Mutational analysis of a nanobody designed against a muconolactone isomerase domain-containing protein

The target is a muconolactone isomerase domain-containing protein from Actinomycetota.

Target sequence: MNSYMVVATFKDGVTQEEIRELIPAEQAQAKVLEEKGLLGVIKVAMPRRTVFIEAFAQDETDLASTIASLPLAKLWDLEFFATTPPAGTLPQ

Starting nanobody, numbered sequentially along the chain: QVQLQESGGGLVQAGGSLRLSCAASGSISDDDKSGWYRQAPGKQREFVAISRDGVEMRAGSVKGRFTISRDNAKNTVYLQMNSLEPEDTAVYYCNVKKDDENYWGQGTQVTVSA

Computed backbone of the complex, before any changes:
Amino acid sequence: MNSYMVVATFKDGVTQEEIRELIPAEQAQAKVLEEKGLLGVIKVAMPRRTVFIEAFAQDETDLASTIASLPLAKLWDLEFFATTPPAGTLPQ
Amino acid sequence: QVQLQESGGGLVQAGGSLRLSCAASGSISDDDKSGWYRQAPGKQREFVAISRDGVEMRAGSVKGRFTISRDNAKNTVYLQMNSLEPEDTAVYYCNVKKDDENYWGQGTQVTVSA
Repeated sequence: MNSYMVVATFKDGVTQEEIRELIPAEQAQAKVLEEKGLLGVIKVAMPRRTVFIEAFAQDETDLASTIASLPLAKLWDLEFFATTPPAGTLPQ
Repeated sequence: QVQLQESGGGLVQAGGSLRLSCAASGSISDDDKSGWYRQAPGKQREFVAISRDGVEMRAGSVKGRFTISRDNAKNTVYLQMNSLEPEDTAVYYCNVKKDDENYWGQGTQVTVSA
């Protein structure tokens, strides 16, 4: 499994009502993915309208499928970064 | 079988734009994966962007500069490339995954000069 940080920024024009309507389904799917070991830490950075998602996948194609399964994904501009622990850090 | 034909590559100066097209010989549906990869000389092929079910995802290295889109009625996938840099020089390949089969185009050369 490779580690990734996904940066999800809500598209222009997306309303709070649109987001709120999808939250129950988002939380349900996010829990499924977490239980499979495919999602880790999720952080929200409002007012920048950005969500940071730690994810795990065998490659970028699987990563894209995992993220696309989240109901909010259609509302996001998405990018990702392959990640590794910082050099010299002690195991946590 | 699906055949893919890329077009739109060429030589462009840094800061310029190109739009790549990938025409498919068969139907592409929203749940088919469509993507762009690139390979520079002496390097491994790397992922650029993917589209599926209205969700688009791209490598951080092309952040804000490249946009994938598609027109299912025309069975065509596009890559809009803006603010091109010499590091973007590569052969760009279209990829479609349909019915668990991967299809690849022959590639189109993009060369970005300083």

All structures and binding changes described here are computed predictions, and none has been checked by measurement.

Step 1. R58Y replaces a CDR2 arginine whose backbone hydrogen-bonds to the backbone of target strand residues L78 and F80. Predicted affinity is lower than for the starting design, which remains the baseline. The mutant cannot be placed reliably on the target, so its contacts offer no explanation.

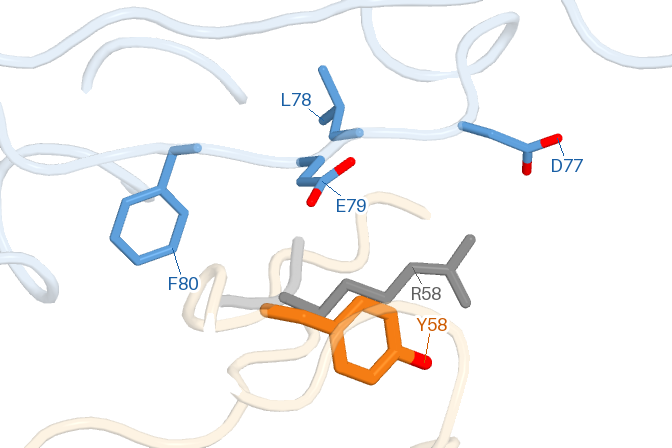
R58Y near target D77, L78, E79 and F80, with the old side chain in gray, the new one in orange and target residues in blue. Throughout, dashed lines are the polar contacts of just the one model drawn; a bond that most other predictions lack is treated as absent in the text.

Step 2. M57I changes a CDR2 methionine that rests against target L63, A64, L78 and F80. The modelled interface deteriorates, and M57 stays. No dependable pose emerges, but flexible methionine may fit this hydrophobic patch between helix and strand better than the shorter, branched isoleucine.

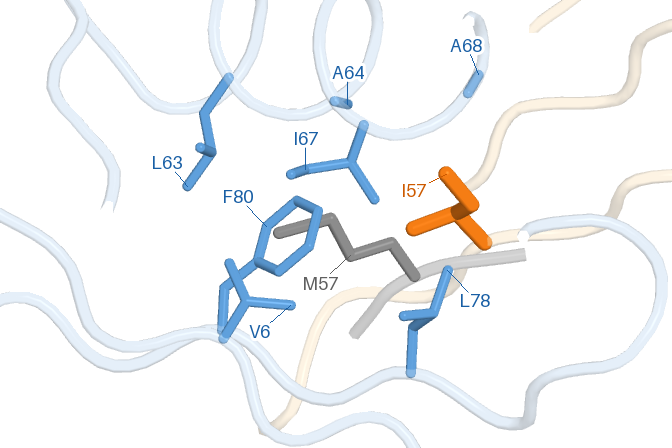
M57I among target residues including L63, A64, I67, L78 and F80.

Step 3. K97R alters a CDR3 lysine that has no consistent contact with the target. Predicted affinity is essentially unchanged, and the baseline stands. The arginine only grazes target T61, while binder K63 loses its contact with target E79. Neither change appears to matter much here.

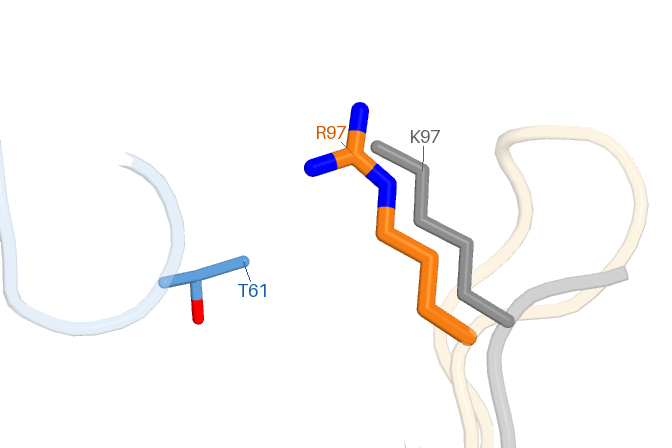
K97R beside target T61.

Step 4. V55I enlarges a CDR2 valine that lies against target A68, A73 and K74. The modelled interface is about as good as before, so valine is retained. Isoleucine touches target A68 and A73 but not K74, and binder Y37 loses its hydrogen bond to target T61. The extra carbon seems to add no useful packing.

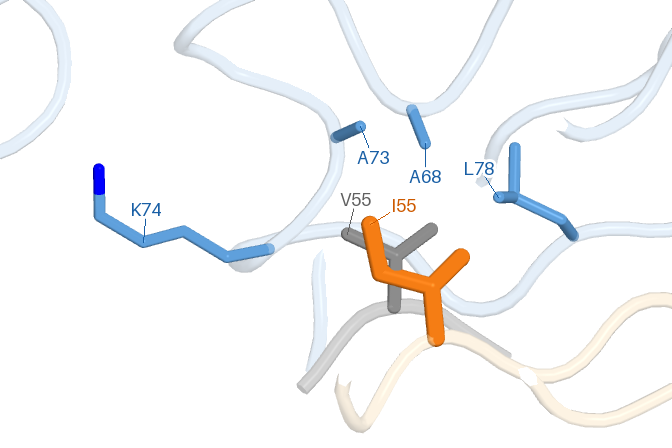
V55I with target A68, A73, K74 and L78.

Step 5. G54P puts proline in place of a CDR2 glycine with no steady partner on the target. There is little change in predicted affinity, and the mutation is not kept. Proline meets target K74 as binder V55 loses contact with it, which suggests an even trade.

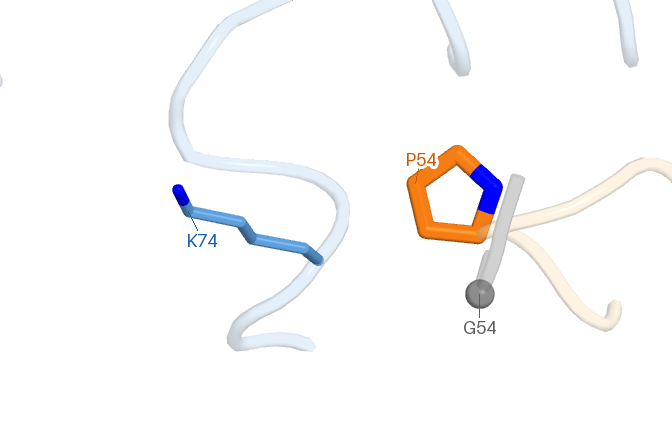
G54P next to target K74.

Step 6. K33S shortens a CDR1 lysine that contacts target T61 and hydrogen-bonds to target S65, both on a helix. The modelled interface improves, and the mutant becomes the baseline. Serine still touches T61, and binder R52 now lies against S65, although the lysine's hydrogen bond and the one from binder Y37 to T61 are lost. A small side chain may let neighbouring binder residues settle more comfortably against the helix.

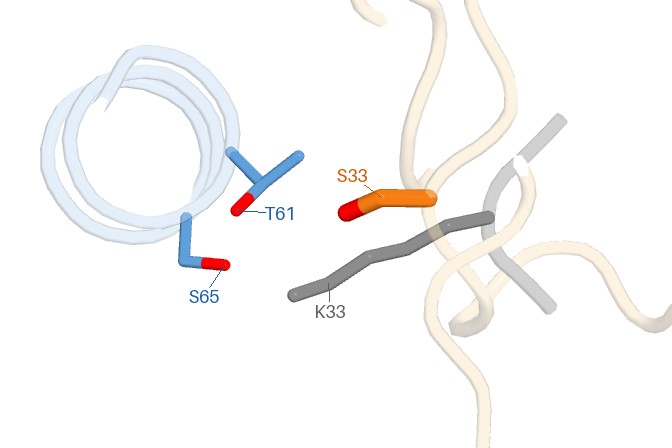
K33S with target T61 and S65.

Step 7. D53G removes the side chain of a CDR2 aspartate whose backbone hydrogen-bonds to target K74. Predicted affinity stays about level, and the baseline keeps D53. Glycine makes the same backbone bond, so the aspartate side chain probably contributes little.

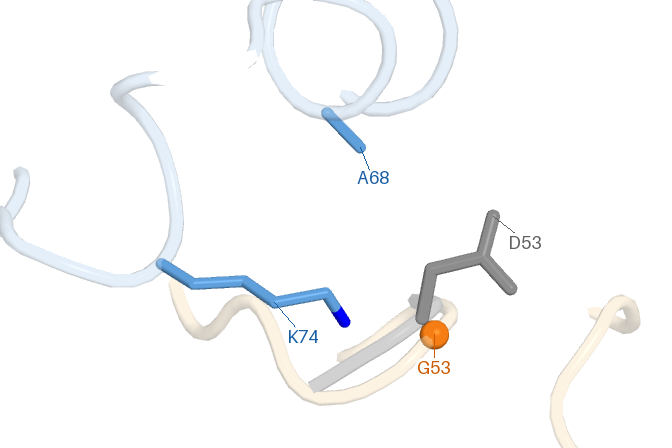
D53G near target A68 and K74.

Step 8. A59K introduces a long, positively charged side chain at a CDR2 alanine that only brushes target F80. The modelled interface deteriorates, and the mutation is dropped. Lysine forms a salt bridge with target E79, but the nanobody shifts. Binder Y37 gains contact with target T61, and binder F47 exchanges packing against target E60 for a backbone hydrogen bond to it and contact with target A64. Binder I50 and R52 lose target T61 and S65, respectively. The rearrangement may cost more than the salt bridge returns.

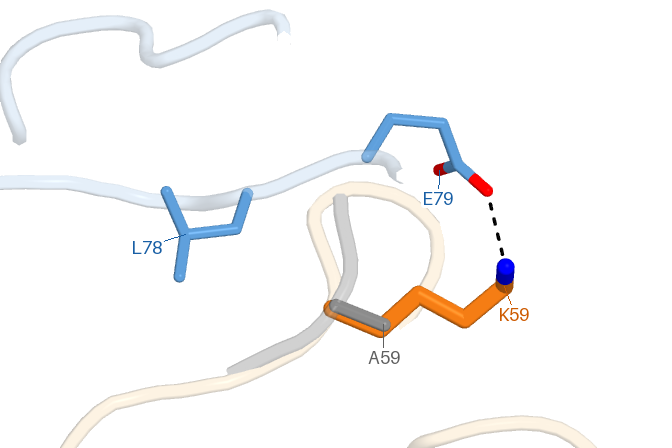
A59K with target L78 and E79, the old binder overlaid on the new pose.

Step 9. E56N exchanges a CDR2 glutamate, in marginal contact with target L78, for a shorter, neutral residue. Predicted affinity is much higher, making K33S+E56N the baseline. Asparagine touches L78 just as lightly, and binder M57 loses contact with target L63, so the contacts do not explain the gain. Removing a negative charge may help against a target surface with several acidic residues, or asparagine may better suit the local backbone shape.

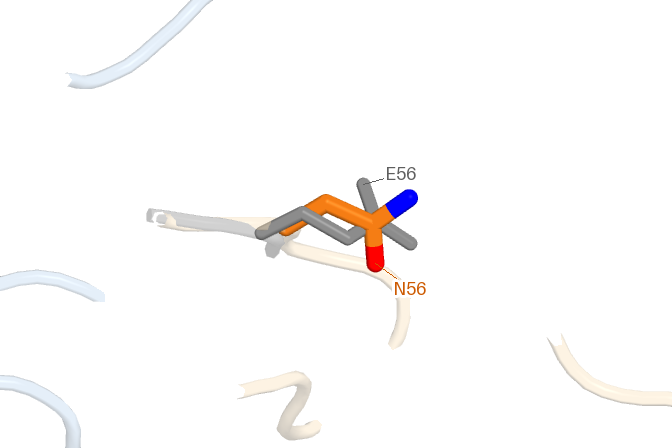
E56N, with no target residue close enough to be drawn.

Step 10. K97T replaces the CDR3 lysine, which in this baseline touches target T61 and forms a salt bridge with target D62. The result is lower predicted affinity, and lysine is retained. Threonine contacts T61 and hydrogen-bonds to it, but the salt bridge is gone. A short, neutral side chain apparently cannot make up for the lost charge pairing.

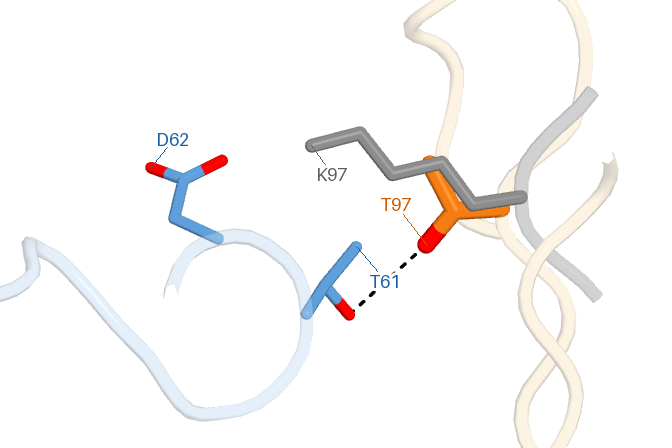
K97T beside target T61 and D62.

Step 11. R52M substitutes methionine for a CDR2 arginine that leans on target S65. The modelled interface neither improves nor deteriorates appreciably, and R52 stays. Methionine keeps the same contact, suggesting that packing matters more than charge at this position.

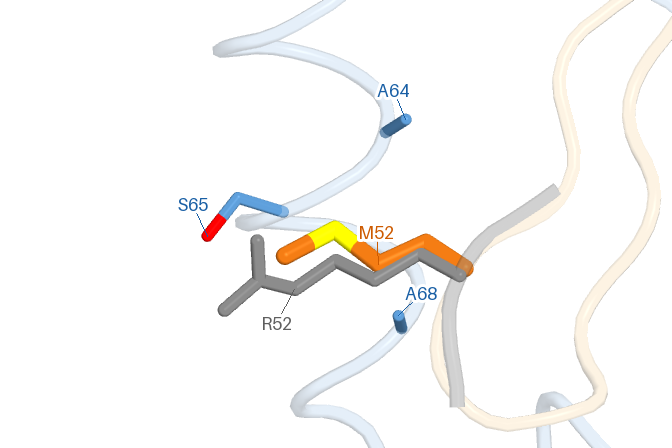
R52M with target A64, S65 and A68.

Step 12. R58W places a bulky aromatic residue where the CDR2 backbone pairs with target L78 and F80. Predicted affinity is much lower, and the baseline is unchanged. Tryptophan preserves the backbone hydrogen bonds, leaving the loss unexplained by contacts. A flexible, positive side chain may suit the surroundings of acidic target E79 better than a rigid, neutral ring.

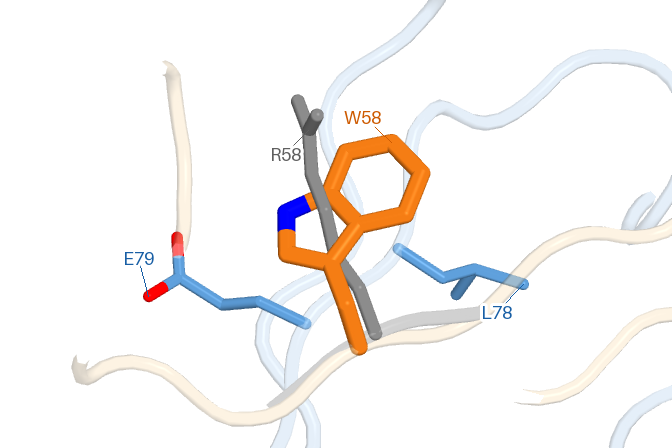
R58W near target L78 and E79.

Step 13. S33M lengthens the CDR1 serine, now only in light contact with target T61. The modelled interface deteriorates, so serine remains. Methionine reaches target T61, A64 and S65, but binder I50 loses T61 and binder R52 loses S65. The larger residue probably gains its contacts by crowding out its neighbours.

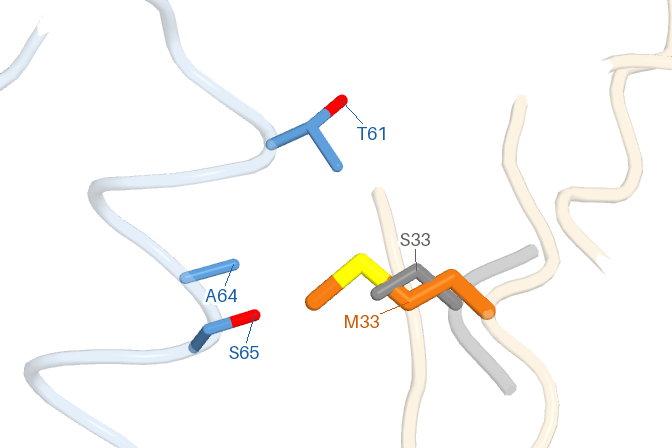
S33M with target T61, A64 and S65.

Step 14. K97R is now made in the K33S+E56N baseline, where the lysine contacts target T61 and pairs with target D62. Predicted affinity is higher, and the mutation is carried forward. Arginine keeps both interactions and adds a salt bridge to D59 in a target loop, probably because its broad guanidinium group can span the two carboxylates. The contrast with step 3 suggests that the benefit depends on one or both of the mutations adopted since.

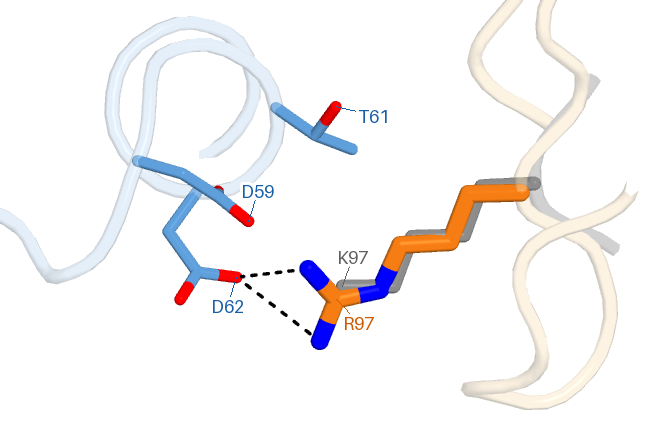
K97R with target D59, T61 and D62.

Step 15. A59H puts histidine at the CDR2 alanine that skims target F80. Relative to the new baseline, the modelled interface deteriorates, and alanine is kept. Histidine makes only glancing contact with target F80 and F81, while binder M57 regains target L63. These contacts show no clear cause, but together with A59K the result suggests that larger side chains fit poorly here.

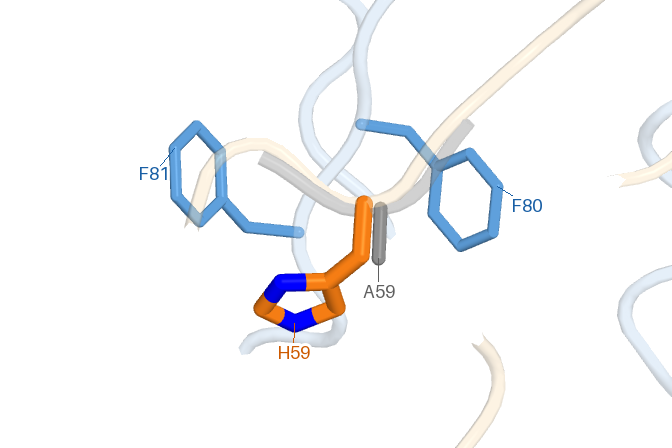
A59H near target F80 and F81.

Step 16. R58Y is repeated in a baseline where the arginine forms a salt bridge with target E79 as well as its backbone bonds to target L78 and F80. Predicted affinity is far lower, and R58 stays. Tyrosine maintains the backbone pairing but loses the salt bridge, and binder M57 picks up target L63. The missing charge probably contributes, although aromatic replacements also fare poorly in baselines without that bridge, so shape may matter too.

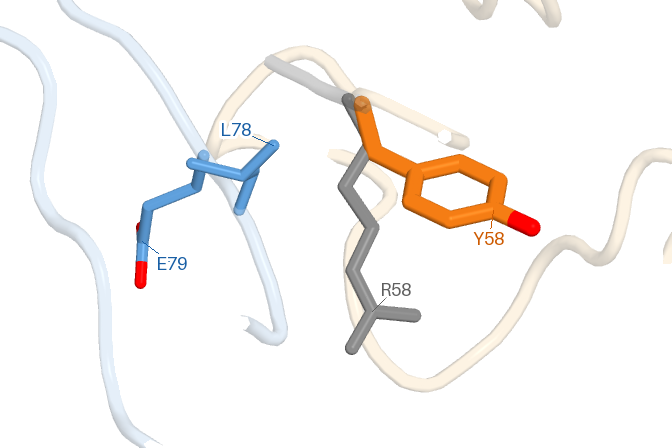
R58Y beside target L78 and E79.

Step 17. S33M is tested again, with R97 present and the serine lightly touching target T61 and S65. The modelled interface deteriorates sharply, and the mutation is discarded. Methionine presses against target T61 and A64, and binder D53 gains a salt bridge with target K74. However, binder R52 loses target S65 and binder M57 loses target I67. As in step 13, bulk at this position seems to disturb CDR2 packing along the helix.

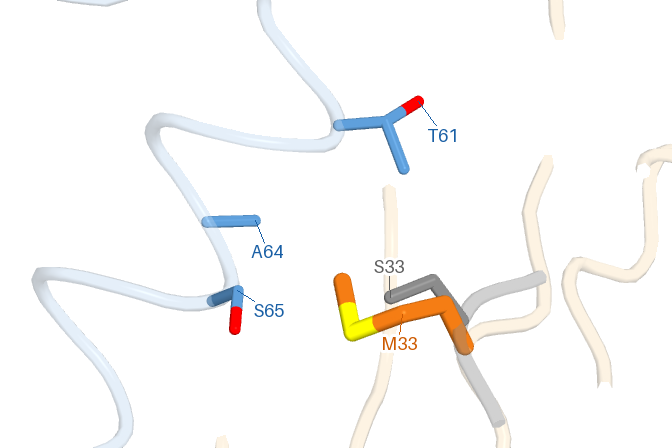
S33M alongside target T61, A64 and S65.

The best design overall is K33S+E56N+K97R. Its interface is modelled with confidence, and its predicted affinity is much higher than that of the starting nanobody.

Final sequence: QVQLQESGGGLVQAGGSLRLSCAASGSISDDDSSGWYRQAPGKQREFVAISRDGVNMRAGSVKGRFTISRDNAKNTVYLQMNSLEPEDTAVYYCNVRKDDENYWGQGTQVTVSA

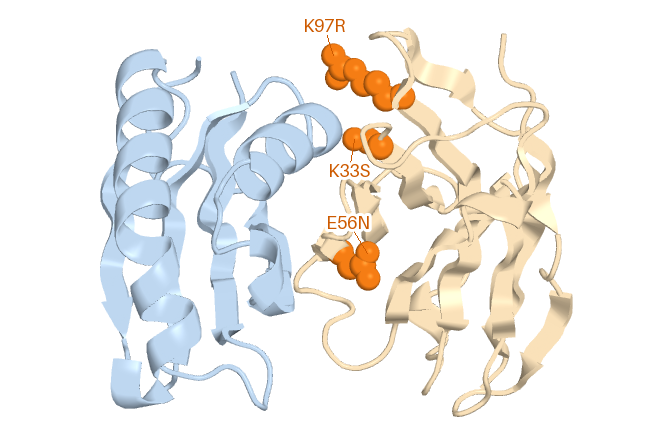
The final complex, with the target in pale blue, the binder in pale orange and side chains that differ from the start as orange spheres.

The predictions favor a binder that engages the target's helix and strand mainly through CDR2 and nearby framework. The backbones of binder R58 and G60 pair with the target strand at L78 and F80, while binder M57 covers hydrophobic target A64, I67, L78 and F80. Around this core, binder F47 contacts target E60 and F80, binder I50, R52 and V55 line the target's helical surface from T61 to K74, and binder K63 meets target E79.

Among the side chains tried, the models prefer arginine at binder position 58, beside target E79, and, with the other adopted mutations present, at 97, beside target D59 and D62. They also favor small residues at binder positions 33 and 59, asparagine over glutamate at 56, and methionine over isoleucine at 57. Positions 52 to 55 each tolerate the one substitution tested, without gain. The predictions argue against aromatic residues at 58, loss of the positive charge at 97, and bulk at 33 or 59, even when the larger side chain makes new contacts of its own.